Side-chain choices in a nanobody against a Spiribacter ribosomal subunit interface protein

The target was the ribosomal subunit interface protein from Spiribacter, possibly just one domain of it. The site covered a face of its beta strands, a connecting loop and part of a helix.

Target sequence: MELIINPGDGVHLSDALREHVQHKLEPVERKHGERVTRIEAHFKDDNGDKGGRDVHCVLEAHPQGRQPLVAEAVAEDAYTAAHQAAGKLDRSLAHHFGKDDRVRRH

Starting nanobody: QVQLVESGGGMVQPGGSLRLSCAASGFTLSDFNMSWVRRAPGKGPEWVSTILRVSGNTSYADSVKGRFTISRDNAKNTLYLQMNSLKPEDTALYYCATQSVDAGDEDDHWGQGTQVTVSS

Computed backbone of the complex, before any changes:
């Protein structure tokens, strides 16, 4: 499973951020790495919000030959946003592939 | 009132081209991940293509990759599917739909579909 990280406006891709994203996605790779060819992480600091920093993290999971699955989170920093988005993605993939596992057994 | 209306279907010979349109009303199309899905006679739904709202990334089923191109025109609030090198296997009712973000969070919106028939 390949991980691609795309920093956006206002977000710098450091080694620490890359390692953090990889660590938060380890459960996804372990559980679904045979079915998911890559995950793309897209970060953006949305300075359009008026109350403080809004860092968007969008995780796009690309299964082989199948519809992509997307999870998103917004937080005050990139690390928190990535953590929350990874949790949502893990749940979404578990739900999606749970259906496939039932169909495949029959 | 949210509505998706597909058009541009028709009959075409193998090797031909069609461009499908999906006009959105009642919502801003660029706020959603958008997909094309098709249903061939006697078969269940088959995912064709997706354009993601944040990245703009496009994805395609293996059966159509290199032949079909998804795009959107935000000024017209319209999604497109350019279909080239059409095959009889592409015969189906084609729908556009919003794609859910996060499992179980929102109901998807679907159009009525437009028929594409590819016959030799």
């Amino acid at each position: 499973m390949e991980l691609i990280i795309n920093p956006g406006d206002g977000v710098h891709l450091s080694d620490a951020l890359r390692e953090h994203v990889q660590h938060k996605l380890e459960p996804v790779e372990r559980k679904h790495g045979e079915r998911v060819t890559r995950i793309e992480a897209h970060f953006k600091d949305d300075n359009g919000d008026k109350g403080g920093r809004d860092v968007h993290c969008v995780l796009e999971a690309h299964p082989q030959g199948r519809q992509p699955l997307v999870a998103e989170a917004v937080a005050e920093d990139a690390y928190t946003a990535a953590h929350q988005a990874a949790g949502k993605l893990d749940r979404s993939l578990a739900h999606h592939f749970g259906k496939d596992d039932r169909v495949r057994r029959h | 009132q949210v509505q998706l209306v597909e058009s541009g279907g028709g009959m075409v010979q193998p090797g031909g081209s069609l461009r499908l349109s999906c006009a959105a009303s009642g919502f801003t199309l660029s706020d959603f991940n958008m997909s094309w899905v098709r249903r061939a006679p006697g078969k269940g739904p088959e995912w064709v293509s997706t354009i993601l709202r944040v990245s703009g990334n496009t994805s395609y089923a293996d059966s159509v990759k290199g032949r079909f191109t998804i795009s959107r025109d935000n000024a017209k609030n319209t999604l497109y599917l350019q279909m080239n090198s059409l095959k009889p296997e592409d015969t189906a009712l084609y729908y556009c739909a919003t794609q859910s973000v996060d499992a179980g969070d929102e109901d998807d919106h679907w159009g009525q579909g437009t028929q594409v028939t590819v016959s030799s």

All structures and binding outcomes here were computer predictions, not measurements. Numbering is sequential along each chain, with no antibody scheme applied.

At the start, the binder's CDR2 lay across the strands, making polar contacts with target Glu40, Glu60 and Glu72. Binder Ser35, Trp47, Thr50 and Gln99 met the loop around target Gln67 and Pro68. This design was the initial running best.

The first candidate changed asparagine 33 to aspartate and aspartate 105 to tyrosine, and computed binding fell sharply. In CDR1, Asn33 had only grazed target Val70, while Asp105 in CDR3 had no steady partner. The variant could not be placed reliably, and those sparse contacts did not explain why.

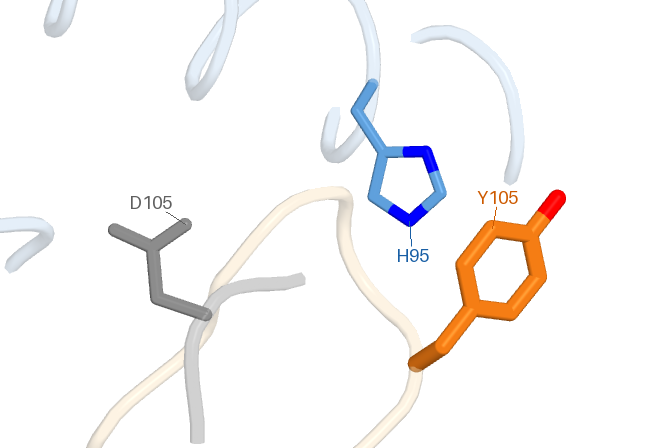
Aspartate 105 to tyrosine near target His95, laid onto the earlier pose, with the old side chain gray, the new one orange and target residues blue. In every panel, a dashed line is a polar contact in that particular model; a bond that most other predictions lack is treated as absent in the text.

Changing glutamine 99 to leucine in CDR3 was far inferior by the score. Gln99 had rested against target Gln67 and hydrogen bonded to the backbone of Pro68. Leucine's side chain cannot make that bond, which may be why no dependable pose emerged in this background.

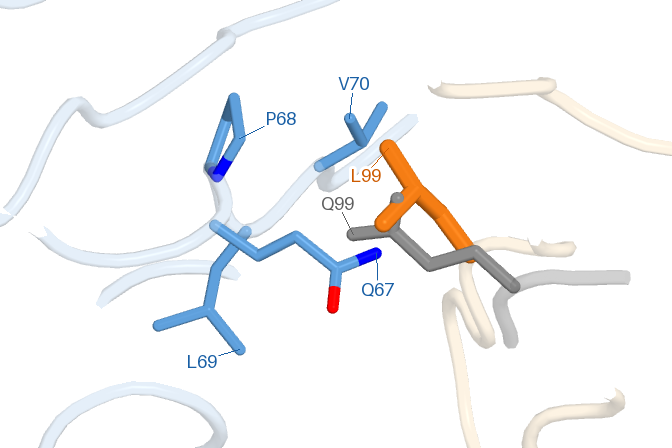
Glutamine 99 to leucine beside target Gln67 and Pro68.

With valine 54 to isoleucine and serine 55 to threonine, both in CDR2, computed binding went down. Val54 had contacted target Val58, and Ser55 had hydrogen bonded to target Glu60. Each substitution added a carbon, so crowding was plausible, but the new pose was too uncertain to tell.

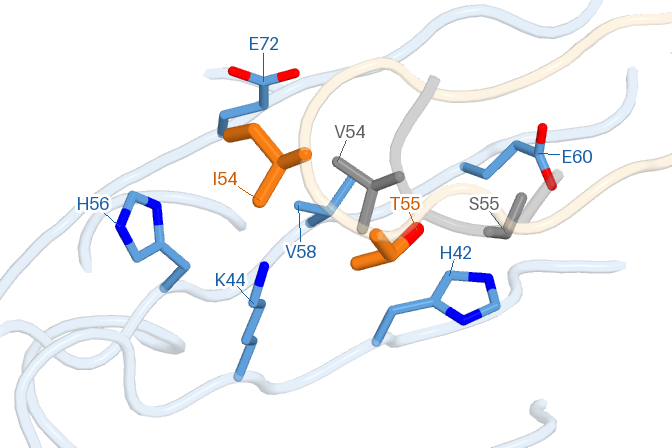
Valine 54 to isoleucine and serine 55 to threonine near target His42, Val58 and Glu60.

Asparagine 33 to aspartate alone left computed binding about level and was not kept. Either residue just brushed target Val70, although binder Ala103 lost its contact with target Ser92. The first candidate's drop therefore seemed to involve Tyr105, alone or in combination.

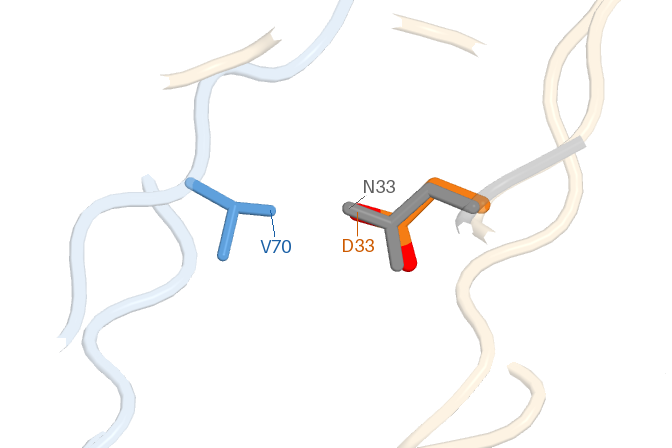
Asparagine 33 to aspartate beside target Val70.

A candidate combining arginine 53 to histidine with alanine 103 to leucine scored far lower. Arg53 in CDR2 had formed a salt bridge with target Glu72, which a shorter, mostly neutral histidine would struggle to replace. Ala103 in CDR3 had sat against target Ser92, where leucine might not fit. No reliable pose was available to separate these explanations.

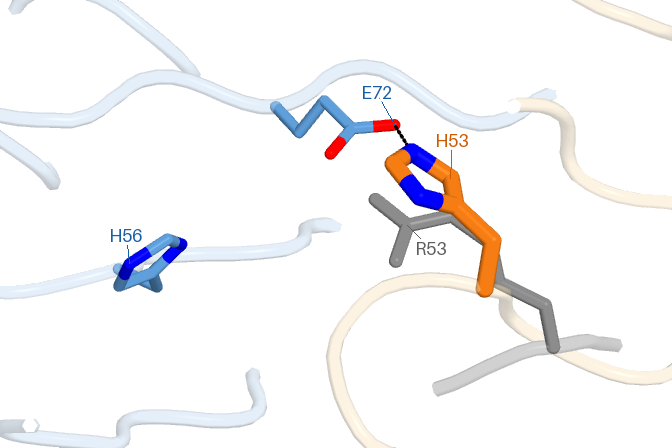
Arginine 53 to histidine near target His56 and Glu72.

Threonine 50 to tyrosine with aspartate 102 to glutamate sent computed binding steeply down. Thr50 in CDR2 had leaned on target Pro68, while Asp102 in CDR3 had skimmed target Val70, Ala71, Glu72 and Lys88. A bulky ring may have crowded the loop, though the variant's placement was unresolved.

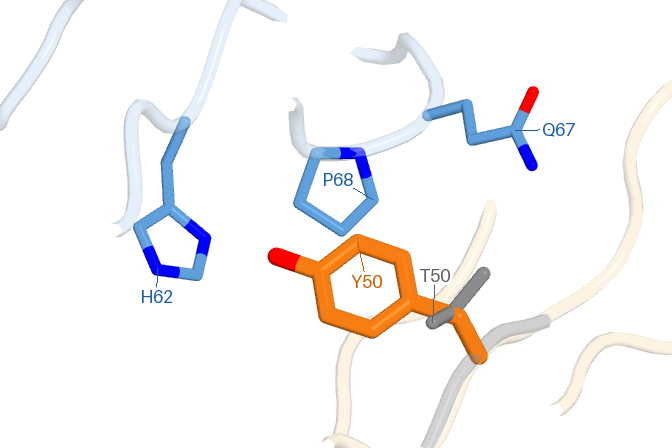
Threonine 50 to tyrosine, overlaid on the earlier pose near target His62, Gln67 and Pro68.

Pairing valine 54 to isoleucine with alanine 103 to aspartate was much inferior by the score. The original residues had touched target Val58 and Ser92, respectively, and the new ones could not be located with confidence. Extra bulk or the cost of burying a charge could have been responsible.

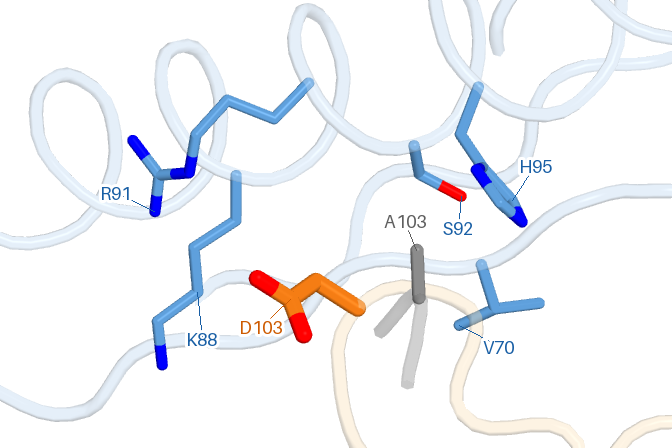
Alanine 103 to aspartate on the earlier pose, near target Lys88, Ser92 and His95.

After leucine 52 to histidine and valine 54 to tryptophan, computed binding dropped heavily. Leu52 had packed against target Glu60 and Val70, with Val54 against target Val58. No convincing pose remained, perhaps because rigid rings suited this strand surface less well than compact aliphatic groups.

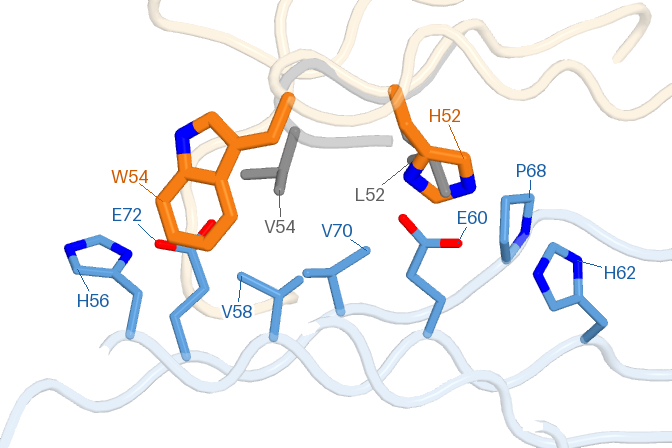
Leucine 52 to histidine and valine 54 to tryptophan on the earlier pose, over target Val58, Glu60 and Val70.

Serine 55 to alanine plus aspartate 102 to glutamate also came out far inferior. Alanine removed the hydroxyl that could bond to target Glu60, and glutamate lengthened a side chain that had made only glancing contact. The pose was uncertain, and neither substitution was tested alone.

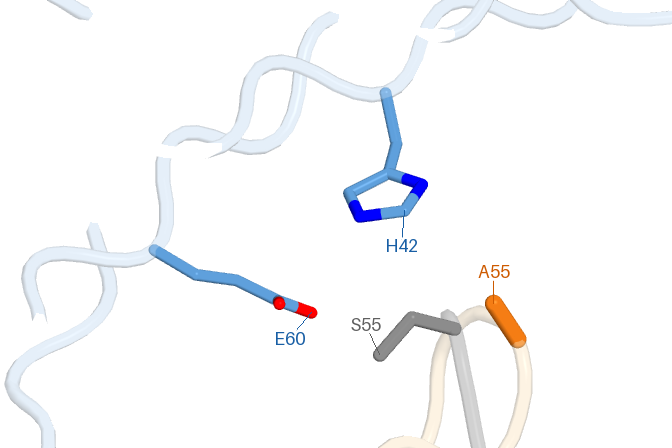
Serine 55 to alanine on the earlier pose, beside target His42 and Glu60.

With serine 59 to alanine and aspartate 105 to tyrosine, computed binding went up. In CDR2, Ala59 settled against target Pro68, which serine had hardly reached. Tyr105, unlike the unengaged aspartate, lay against target His95 and made a backbone hydrogen bond with target Arg104. The added packing apparently outweighed a new close approach between two negative charges, binder Asp102 and target Glu72. Tyr105 had also been in the first candidate, so its effect seemed to depend on the accompanying substitution. This pair entered the running best.

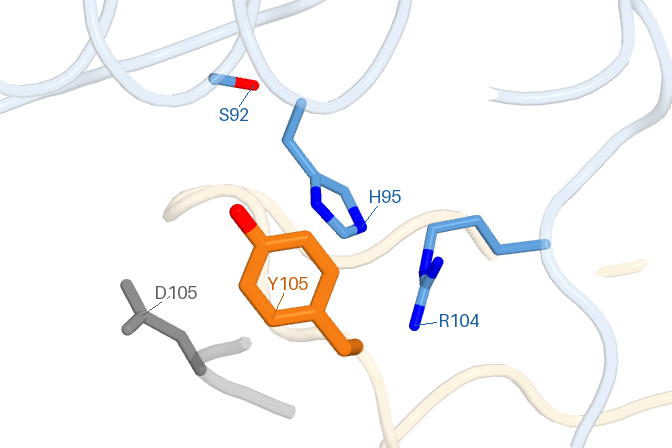
Aspartate 105 to tyrosine near target His95 and Arg104, with the old binder laid onto the new pose.

On that background, asparagine 33 to serine was inferior by the score. Both residues made only marginal contact with target Val70, so the contacts offered no explanation.

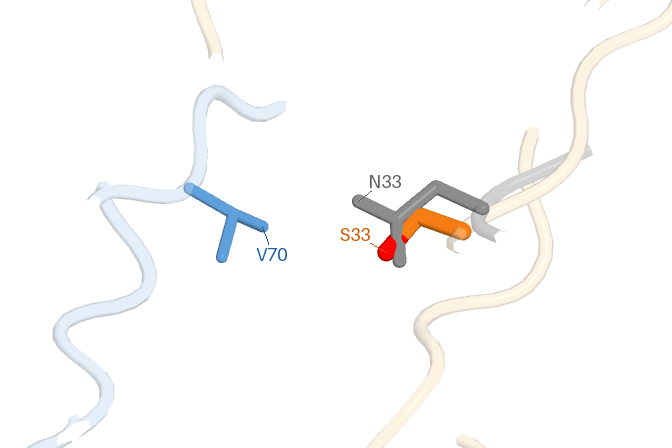
Asparagine 33 to serine next to target Val70.

Taking asparagine 33 to tyrosine lowered computed binding greatly. A light touch on target Val70 gave way to a complex with no trustworthy pose, suggesting that the position had little room for a large ring.

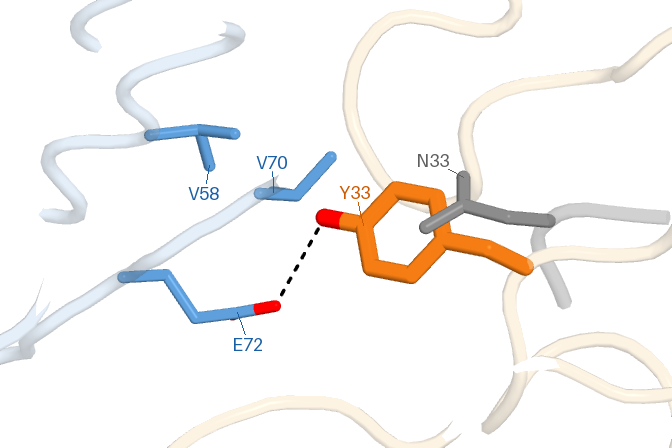
Asparagine 33 to tyrosine near target Val58, Val70 and Glu72.

Aspartate 107 to tyrosine in CDR3 proved superior by the score. Asp107 had lacked a stable partner, whereas Tyr107 both packed against and hydrogen bonded to target Gln67, probably helped by its longer reach and terminal hydroxyl. The pose shifted, bringing binder Tyr105 against target Gln67 and Leu69, with a hydrogen bond to the Gln67 backbone. Binder Ser35 lost its bond to Gln67, but binder Asp102 no longer sat close to target Glu72. This candidate became the running best.

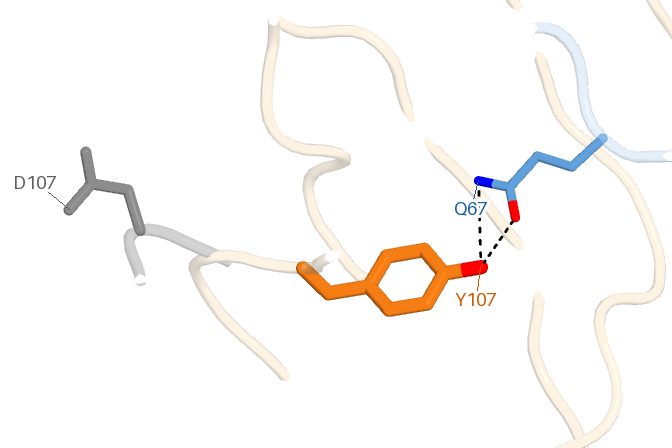
Aspartate 107 to tyrosine at target Gln67, with the old binder laid onto the new pose.

Serine 55 to tyrosine together with tyrosine 105 to arginine drove computed binding far down. Tyr55 touched target His42 and Val58 but gave up serine's hydrogen bonds to Glu60. Arg105 found no lasting contact, where tyrosine had engaged target Gln67, Leu69 and His96. The pose moved, and other losses included a salt bridge from binder Asp102 to target Lys88. Two separate parts of the interface had probably been weakened at once.

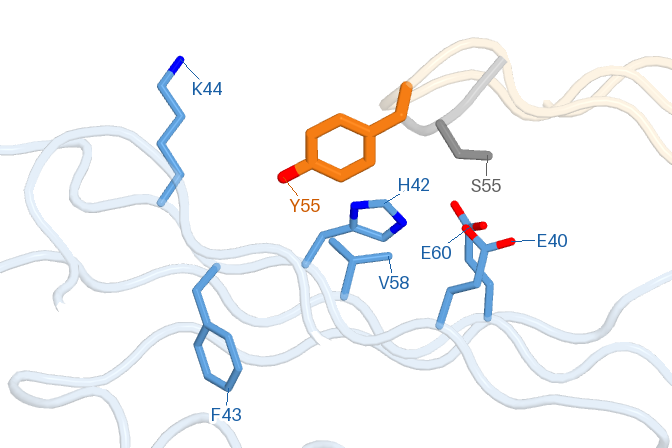
Serine 55 to tyrosine among target His42, Val58 and Glu60.

The candidate carrying valine 54 to asparagine and serine 55 to histidine was inferior to the running best. Val54 had packed against target His42 and Val58, while the polar asparagine only skimmed Val58 and Glu60. His55 hydrogen bonded to target His42 in place of Glu60, an exchange that apparently did not cover the losses.

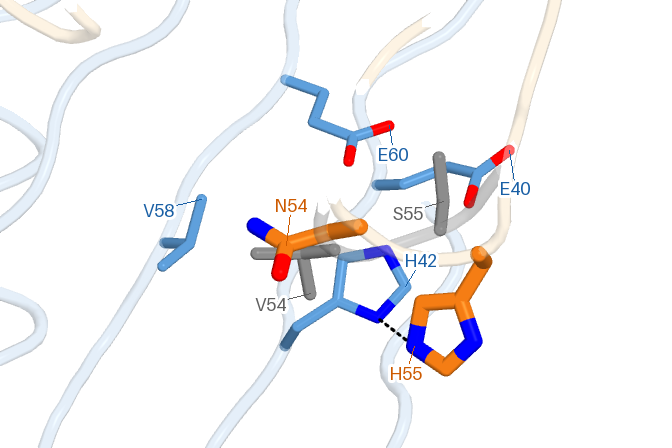
Valine 54 to asparagine and serine 55 to histidine near target His42, Val58 and Glu60.

When asparagine 33 to aspartate was combined with glutamine 99 to leucine, computed binding rose, and both were kept. Asp33 still only brushed target Val70. Gln99 had by now been hydrogen bonding to target Gln67, and Leu99 packed against that residue instead. Binder Gly104 and Tyr105 gained backbone hydrogen bonds with target His96, Tyr105 traded target Gln67 for Val70, and the salt bridge to target Lys88 disappeared. Made singly on the starting design, Asp33 had been neutral and Leu99 very costly. Possibly Tyr107's hold on the loop had made glutamine dispensable, but neither substitution could be credited alone.

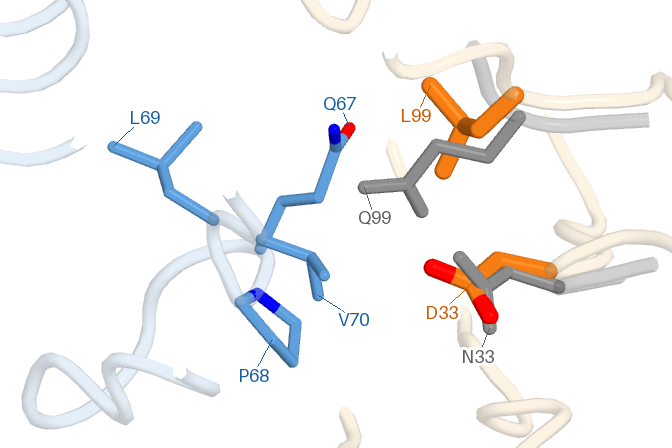
Glutamine 99 to leucine and asparagine 33 to aspartate along target Gln67 through Val70.

That candidate was the overall best, far superior to the start by the score, with a moderately confident predicted interface. It carried Asp33, Ala59, Leu99, Tyr105 and Tyr107.

Final nanobody: QVQLVESGGGMVQPGGSLRLSCAASGFTLSDFDMSWVRRAPGKGPEWVSTILRVSGNTAYADSVKGRFTISRDNAKNTLYLQMNSLKPEDTALYYCATLSVDAGYEYDHWGQGTQVTVSS

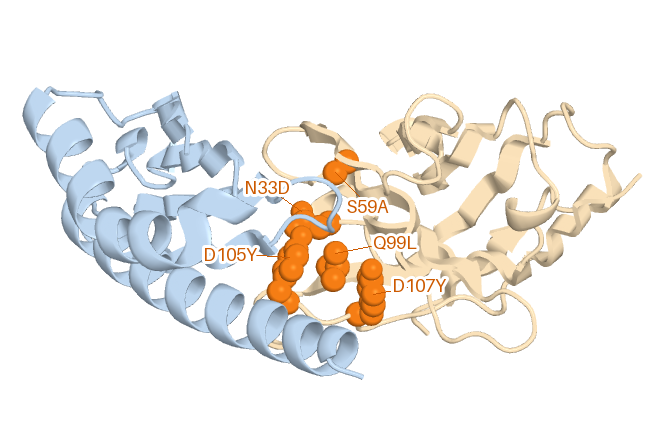
The whole final complex, with the target pale blue, the binder pale orange and side chains that differ from the start as orange spheres.

Along the target's strands, the predictions favored compact hydrophobic residues flanked by polar partners for the glutamates. Binder Leu52 and Val101 covered target Val70, and Val54 covered target His42 and Val58. Binder Arg53 paired with target Glu72, Ser55 bonded to Glu60, and Asn57 bonded to Glu40 and Glu60.

At the target's loop, they favored binder Trp47 and the small Thr50 and Ala59 around Pro68, plus a hydrogen-bonding tyrosine at binder position 107 for Gln67. Binder Tyr105 supplied a ring for target Leu69 and Val70. On the helix, target His96 took backbone hydrogen bonds from CDR3, while His95 and Lys99 met the binder's acidic Glu106.

The predictions disfavored serine and especially tyrosine at binder position 33, and Leu99 in the starting background. They also went against candidates that enlarged positions 50, 54, 102 or 103, or replaced Leu52, Arg53, Ser55 or Tyr105, although all of that evidence came from paired substitutions. Overall, they favored preserving the close CDR2 fit while adding uncharged packing around the target's loop.